Designing a nanobody against an actinomycete endonuclease/exonuclease/phosphatase family protein

How does a binder grip a surface where nonpolar side chains, charges and backbone groups lie side by side? Covering a nonpolar group is usually favorable, but covering a polar one strips away water that the binder must replace with a suitable partner. Our target, an endonuclease/exonuclease/phosphatase family protein from Actinomycetes, poses this problem at a site built from strands, loops and part of a helix. Everything said here about structure and binding comes from computational prediction, not measurement.

The target sequence: MLLVSANVNGIRAAVRRGGLAWLEAAAPDVVTLQEVRASDAELRAALAGSAFEGWHVAHVASTTKGRAGVAVLSRTAPLAVRESLRGPAGEEFAGAGRWVEADVVVGQSVVTVASAYVHTGEAGTPRQDEKMRFLSAMTQRLREWTDDGRCSRRRLTGSSR

The starting nanobody (VHH): QVQLVETGGGLVQAGGSLRLSCAASGSIFRIDKMGWFRQAPGKEREFVATIDWDDGSTYYADSVKGRFTISRDNGKNMVYLQMHSLKPEDTAIYYCAAVQRTSGFPFIRRIYWGQGTQVTVSS

Predicted structure:
Amino acid sequence: MLLVSANVNGIRAAVRRGGLAWLEAAAPDVVTLQEVRASDAELRAALAGSAFEGWHVAHVASTTKGRAGVAVLSRTAPLAVRESLRGPAGEEFAGAGRWVEADVVVGQSVVTVASAYVHTGEAGTPRQDEKMRFLSAMTQRLREWTDDGRCSRRRLTGSSR
Amino acid sequence: QVQLVETGGGLVQAGGSLRLSCAASGSIFRIDKMGWFRQAPGKEREFVATIDWDDGSTYYADSVKGRFTISRDNGKNMVYLQMHSLKPEDTAIYYCAAVQRTSGFPFIRRIYWGQGTQVTVSS
Repeated sequence: MLLVSANVNGIRAAVRRGGLAWLEAAAPDVVTLQEVRASDAELRAALAGSAFEGWHVAHVASTTKGRAGVAVLSRTAPLAVRESLRGPAGEEFAGAGRWVEADVVVGQSVVTVASAYVHTGEAGTPRQDEKMRFLSAMTQRLREWTDDGRCSRRRLTGSSR
Repeated sequence: QVQLVETGGGLVQAGGSLRLSCAASGSIFRIDKMGWFRQAPGKEREFVATIDWDDGSTYYADSVKGRFTISRDNGKNMVYLQMHSLKPEDTAIYYCAAVQRTSGFPFIRRIYWGQGTQVTVSS
């Protein structure tokens, strides 16, 4: 399986510069995009005529036009798409265009893939605090993915040891 | 090995309803999610719906949203697909699928397929 991540800094601008050619040449199984800066329709139009035409697109745009936006592209439809982080972080960062996850079938496997965009912060400012809250929420989400019962196994199996 | 057996397929008139069932057996330890796919003649297998085994959250293909409902019975290791407002385009072999967690790489899981059940929607 080949997964390629690309920060496109505006998908329409990237296409005009020929920026999809290297991505097409890599022949990936899954692509993650950051800084899409486009609506669903604009993203779909930008991919038209490329090797990614007809691919499934799991896209979260920012509610602020021209900002952020993340996507997961896959040849086959994902089994699930989650457009936000869970719990309070999902509420805080709703509409930010910074997180999307997809469960993608590749061969005989299902792979969880995320596209994430972490904004710039500056020490001692509210923007840095927001960045740190986003990073903390990302870390918690990744722990949930990797929590194959390490802590739960110890609790669940502690009496059987 | 996870074994999956679909039932409930058949012939139905357009606008009609049908309910598919899938029973999971064998090594059903650590089921992550179950779902349905379909394959029409001459087409690739396509996703229909999934349900997360733990929290019951659902995800649907756009072509079936509002018409199909996936549900589960964890106690019986069953998943169901309730289909309403059926169209001739829904004619396909419907496959049950199960996703099983592995202990090594939690991001990568094994998918298992049933034998399929035929759904035919006449105009």

Residues are numbered sequentially along each chain, not by an antibody scheme. Each variant is made from the current lead, the best design up to that point, and compared with it.

1. Q: Does Pro106 to Ser, in the binder's CDR3 loop, improve predicted binding, or is it a liability?
A: It improves predicted binding, and the variant becomes the current lead. Proline has no steady contact with the target, whereas serine hydrogen bonds to the backbone of the target's helical Glu144 and Trp145, and its own backbone also bonds to that of Trp145. Serine offers a hydroxyl and a backbone NH, both absent from proline, which plausibly explains the gain.

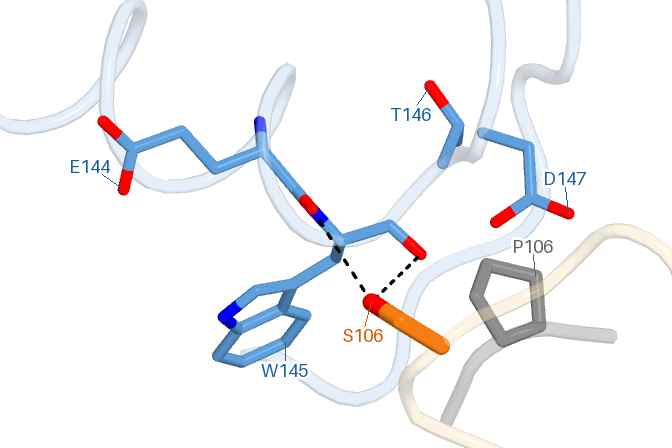
Pro106 to Ser, with the old binder laid onto the new pose, showing the old side chain in gray, the new one in orange and target Glu144, Trp145, Thr146 and Asp147 in blue. These views use one predicted model apiece and draw its polar contacts as dashes; the text goes by what most predictions agree on, which may be fewer bonds.

2. Q: What is the net effect of combining Tyr59 to Arg in CDR2 with Phe105 to Tyr, Ser106 to Phe and Ile108 to Trp in CDR3?
A: A large net loss in predicted binding, so the lead stands. Binder Tyr59 lies against target Pro78, Leu79, Ala80 and Val81, while arginine only hydrogen bonds to the Pro78 backbone. Position 105 loses its glancing contact with the target helix, and Phe106 trades serine's hydrogen bonds for contact with target Ser152. Binder Trp108 settles against target Val111, and binder Phe107 reaches target Arg154. The losses at 59 and 106 are likely culprits, but this variant cannot separate them from the rest.

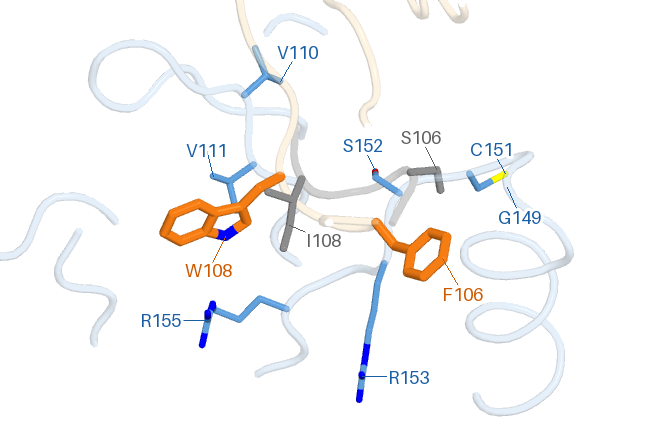
Ser106 to Phe and Ile108 to Trp near target Val110, Val111, Ser152 and Arg153, with the old binder laid onto the new pose.

3. Q: Is the variant carrying only Tyr59 to Leu a poorer binder than the current lead?
A: Yes, it is predicted to be far poorer, and tyrosine stays. Of the target stretch from Pro78 to Val81, leucine reaches only Ala80. Binder Phe107 gains contact with target Arg154, and binder Asp32 is no longer near the like charge of target Asp103, but these changes do not compensate. Being nonpolar is apparently not enough here: the stretch seems to need the breadth of a ring.

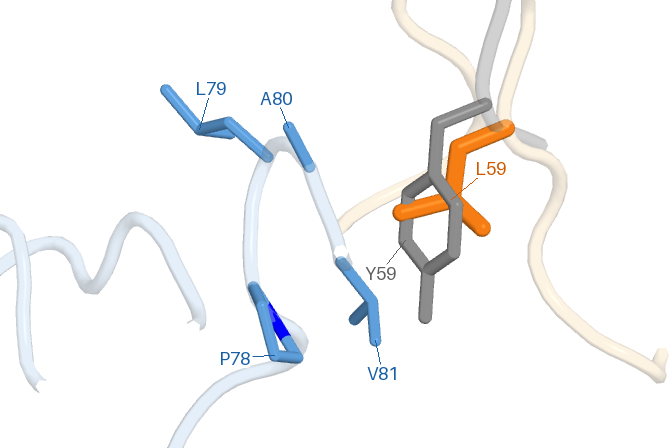
Tyr59 to Leu beside target Pro78, Leu79, Ala80 and Val81.

4. Q: How does Arg30 to Gly, in CDR1, affect affinity for the target?
A: There is no discernible effect on computed affinity, and the mutation is not kept. Neither residue holds a steady contact. The pose shifts, parting binder Asp32 from target Asp103 and binder Lys33 from target Leu79, so relief of repulsion may offset lost packing.

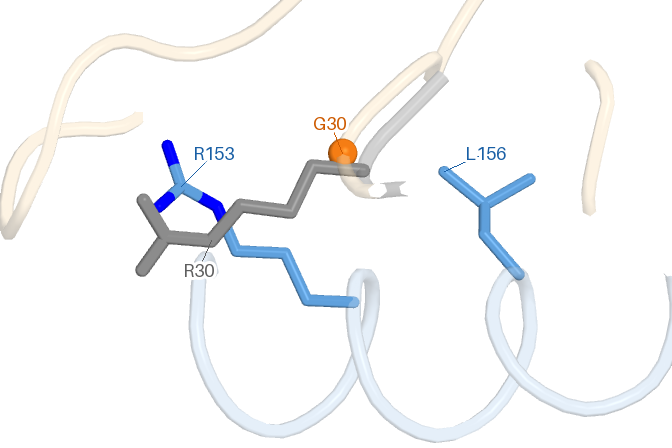
Arg30 to Gly with target Arg153 and Leu156, the old binder laid onto the new pose.

5. Q: Do Arg30 to His, Tyr59 to Leu, Val99 to Phe and Arg101 to Leu together improve binding, or are they a liability?
A: They are a severe predicted liability, and the lead is unchanged. The variant cannot be placed reliably on the target, so its contacts are unknown. In the lead, neither arginine engages the target steadily, while Val99 in CDR3 rests against target Val110. Leu59 is already unfavorable alone, and a bulky Phe99 may add crowding, though that is conjecture.

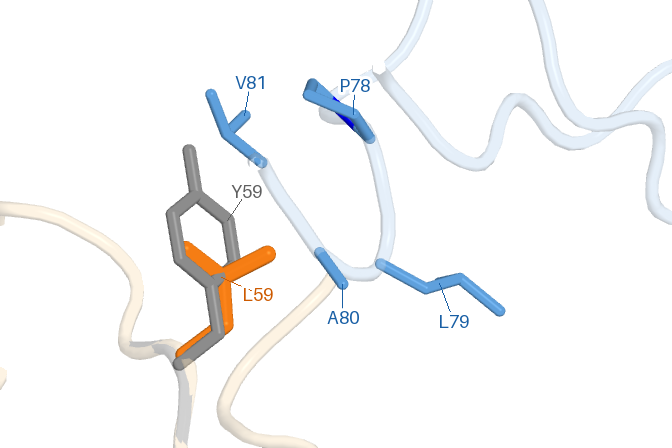
Tyr59 to Leu beside target Pro78 to Val81, with the variant laid onto the earlier design's pose.

6. Q: What is the net effect of Ile28 to Thr in CDR1, Trp53 to Leu in CDR2, and Gly104 to Arg and Ile111 to Leu in CDR3?
A: A net gain in predicted binding, and all four pass into the current lead. Binder positions 28 and 53 have no steady contact before or after, and 104 only grazes the target around Thr146 and Asp147. Leu111 keeps the backbone hydrogen bond to target Gln108, but its packing moves from that polar residue to target Val105 and Val110. This better nonpolar match is an attractive explanation, although no mutation is tested alone. The pose also shifts, taking binder Asp32 away from target Asp103 and costing binder Arg109 its packing against target Val110.

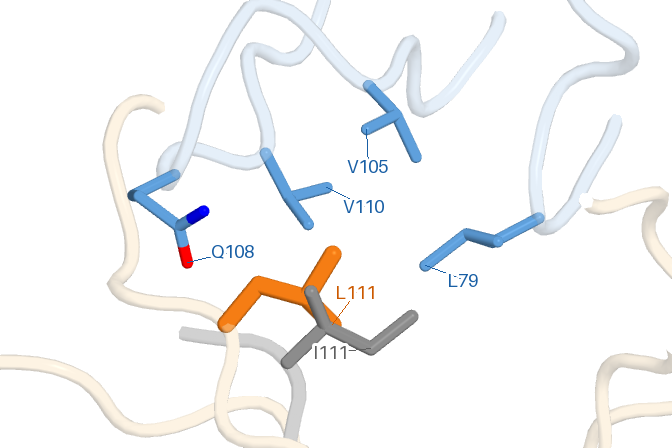
Ile111 to Leu among target Leu79, Val105, Gln108 and Val110.

7. Q: Does Arg30 to Gly, made in this new lead, give a poorer binder?
A: No, it is modelled as an equivalent binder, and arginine remains. Binder Arg30 now forms a salt bridge with target Asp148, which glycine gives up at no evident cost. Perhaps water satisfies these charges about as well as they satisfy each other.

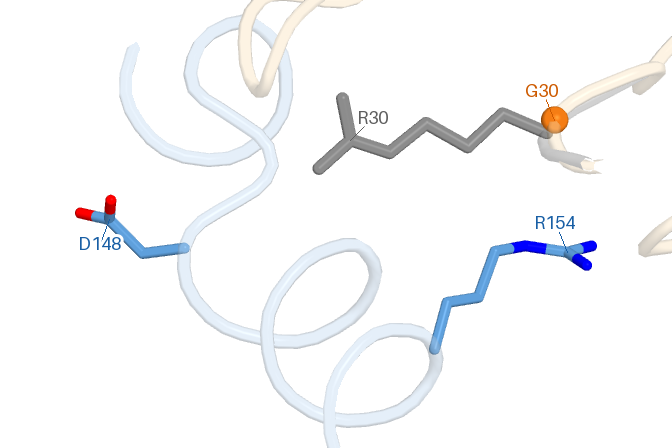
Arg30 to Gly with target Asp148 and Arg154.

8. Q: What does Val99 to Leu do to affinity?
A: Predicted affinity decreases sharply, so valine stays. Binder Val99 sits against target Val110, and with leucine no dependable bound arrangement emerges. Leucine is just one carbon larger, but it branches farther from the backbone. The position may have little spare room, or may rely on valine's preference for an extended backbone.

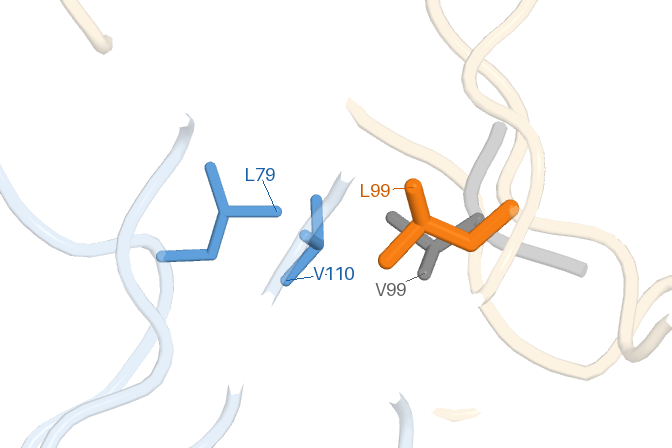
Val99 to Leu beside target Leu79 and Val110.

9. Q: Is Lys33 to Leu, in CDR1, an improvement or a liability?
A: It improves predicted binding and joins the current lead. Lysine forms a salt bridge with target Asp103, but also lies near the positive charge of target Arg82. Leucine gives up both the attraction and the repulsion and nestles against target Leu79, while binder Arg109 loses a hydrogen bond to target Thr112. Nonpolar packing seems to be worth more here than a salt bridge with a like charge next door.

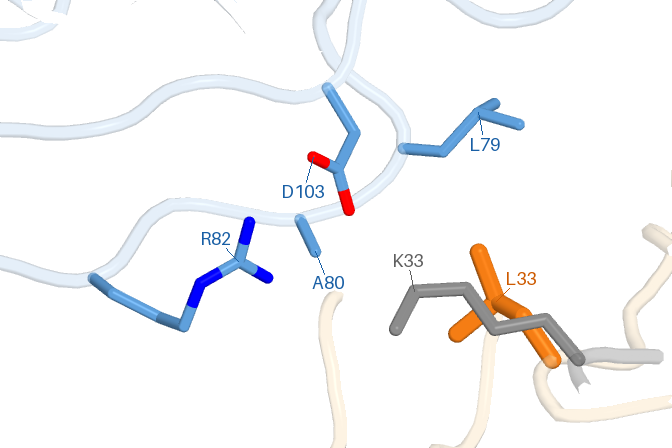
Lys33 to Leu among target Leu79, Ala80, Arg82 and Asp103.

10. Q: What is the net effect of changing the binder's neighboring Asp32 to Gly?
A: A large net loss in computed binding, and aspartate is retained. Asp32 has no steady target contact in the lead, and the variant has no trustworthy pose, so contacts do not explain the result. Glycine's flexibility might unsettle CDR1.

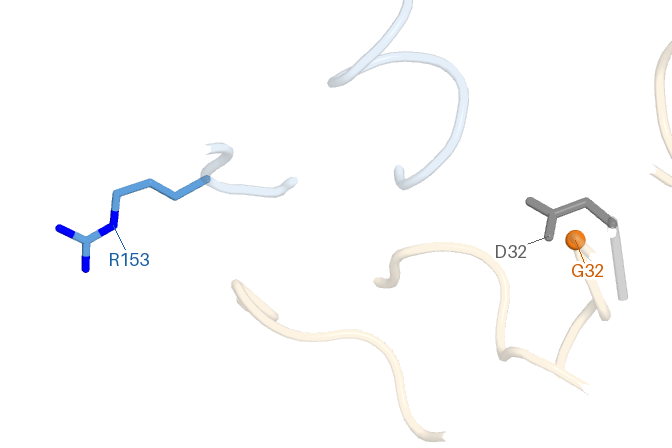
Asp32 to Gly with target Arg153.

11. Q: Is the CDR3 variant Arg109 to Tyr a poorer binder than the current lead?
A: Yes, far poorer by prediction, and it is set aside. Binder Arg109 forms a salt bridge with target Asp103 and pairs its backbone with that of target Val110; the tyrosine variant finds no convincing placement. Tyrosine could in principle keep the backbone bond, but it cannot supply the charge. With binder Lys33 gone, target Asp103 probably depends on this arginine for a partner.

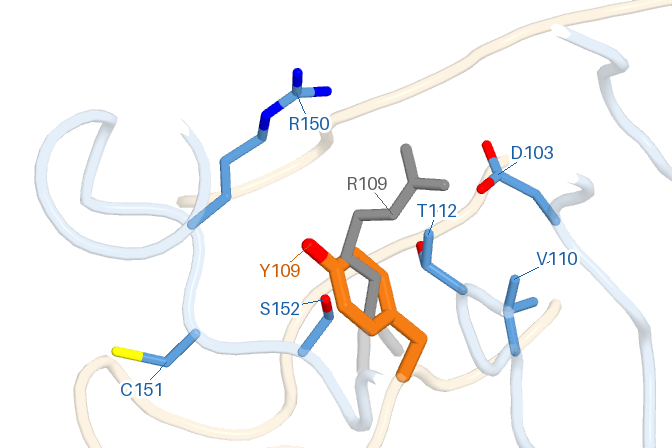
Arg109 to Tyr near target Asp103, Val110 and Thr112.

12. Q: How does affinity respond to Thr50 to Asn, Val99 to Leu, Ser106 to Asn and Leu111 to Phe together?
A: Expected affinity decreases greatly, and none is carried forward. All four binder positions touch the target in the lead, including Thr50 in CDR2, which lies against target Leu79 and hydrogen bonds to its backbone. The variant's pose is too uncertain to show what replaces those contacts. Leu99 alone gives a large predicted loss, so we cannot judge the other three mutations.

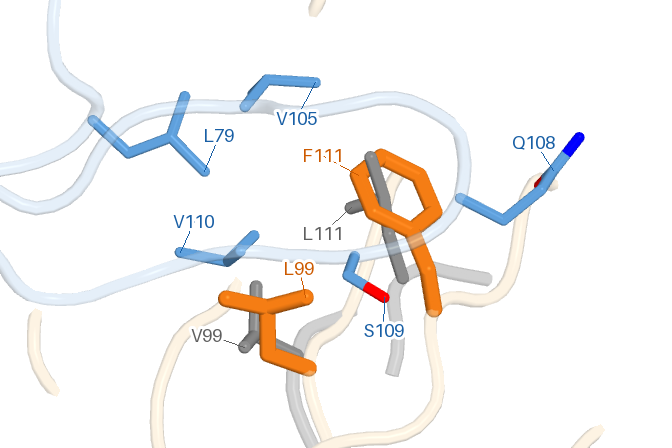
Leu111 to Phe and Val99 to Leu near target Leu79, Val105, Gln108 and Val110, with the variant laid onto the earlier design's pose.

13. Q: With Leu33 now in the binder, does Arg30 to Gly improve binding, or is it a liability?
A: Neither; it is predicted to be neutral, and the lead stands. Here neither arginine nor glycine engages the target steadily. The same outcome in three backgrounds suggests that this side chain contributes little.

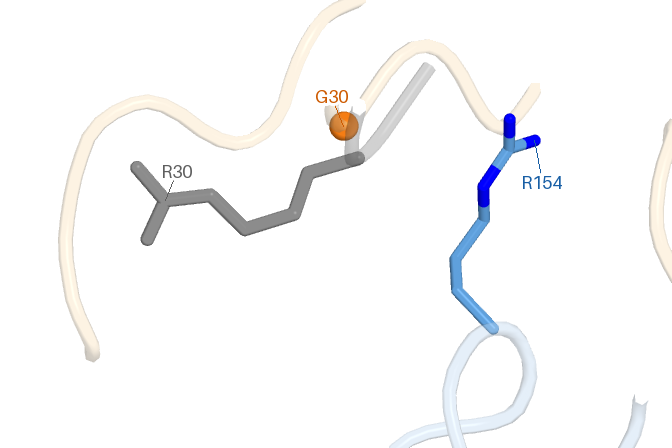
Arg30 to Gly with target Arg154.

14. Q: What is the net effect of Ser103 to Gly in the binder's CDR3?
A: No net effect on modelled binding, so serine stays. Neither residue has a lasting contact with the target, and this part of the loop appears to tolerate glycine's extra freedom.

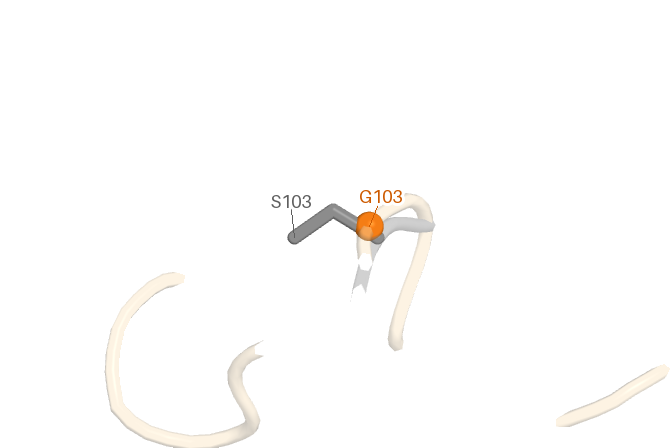
Ser103 to Gly, with no target residue close enough to be drawn.

15. Q: Does Thr102 to Val, one step back along CDR3, make a poorer binder?
A: No, the prediction is for an equivalent binder, and threonine is kept. The mutation swaps a hydroxyl for a methyl while preserving shape. Neither side chain contacts the target steadily, so the added nonpolar surface presumably has nothing to cover.

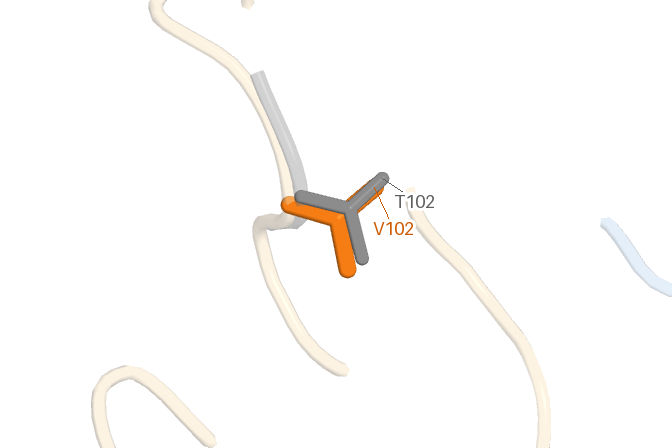
Thr102 to Val, with no target residue near enough to appear.

16. Q: What effect does Leu53 to Ile, in CDR2, have on affinity?
A: None is discernible in the prediction, and leucine remains. Neither isomer makes a steady target contact. Binder Arg109 regains its hydrogen bond to target Thr112, but that is apparently too little to matter.

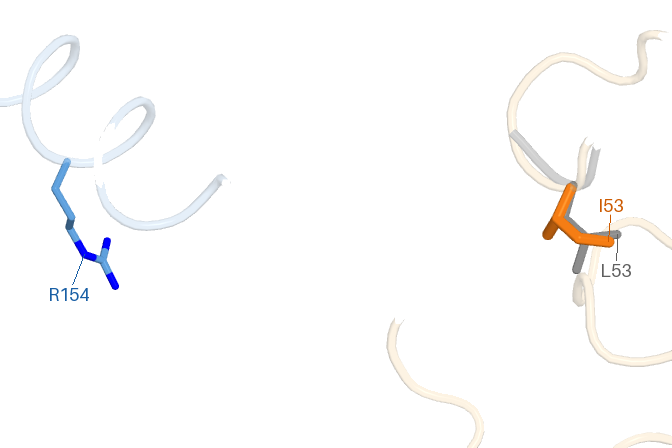
Leu53 to Ile with target Arg154.

The best design overall is variant 9, which carries Ile28 to Thr, Lys33 to Leu, Trp53 to Leu, Gly104 to Arg, Pro106 to Ser and Ile111 to Leu. It is predicted to bind far better than the starting nanobody, with moderate confidence in the modelled interface.

Its sequence: QVQLVETGGGLVQAGGSLRLSCAASGSTFRIDLMGWFRQAPGKEREFVATIDLDDGSTYYADSVKGRFTISRDNGKNMVYLQMHSLKPEDTAIYYCAAVQRTSRFSFIRRLYWGQGTQVTVSS

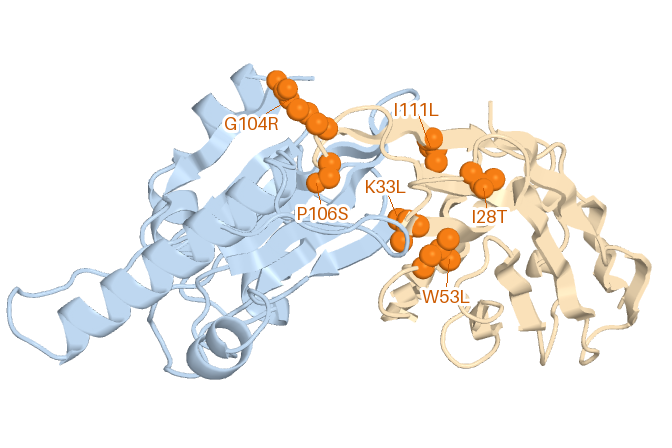
The whole final complex, with the target in pale blue, the binder in pale orange and the side chains that differ from the start as orange spheres.

So what does this target want from a binder? The predictions favor nonpolar cover for target Leu79, supplied by binder Leu33, framework Phe37 and Phe47, and Thr50, which also bonds to its backbone. They favor a broad aromatic side chain at binder position 59, over target Ala80 and Val81. Target Val110 is best met by a compact valine at binder position 99, alongside Leu111, although the case for that leucine rests on a combined variant.

For the target's polar groups, the predictions favor specific partners: a small hydrogen-bonding Ser106 for the backbone of target Trp145, and a positive Arg109 for target Asp103. The backbones of binder Phe107, Arg109 and Leu111 pair with those of target Thr112, Val110 and Gln108. Binder Asp54 also forms a salt bridge with target Arg153, though its worth is untested.

The predictions argue against lysine at binder position 33, leucine at 59, enlarging Val99, replacing Arg109 with tyrosine, and putting glycine at 32, even though Asp32 has no steady contact. The single mutations tried at binder positions 30, 53, 102 and 103 make little predicted difference, so these appear to be the places with room to vary.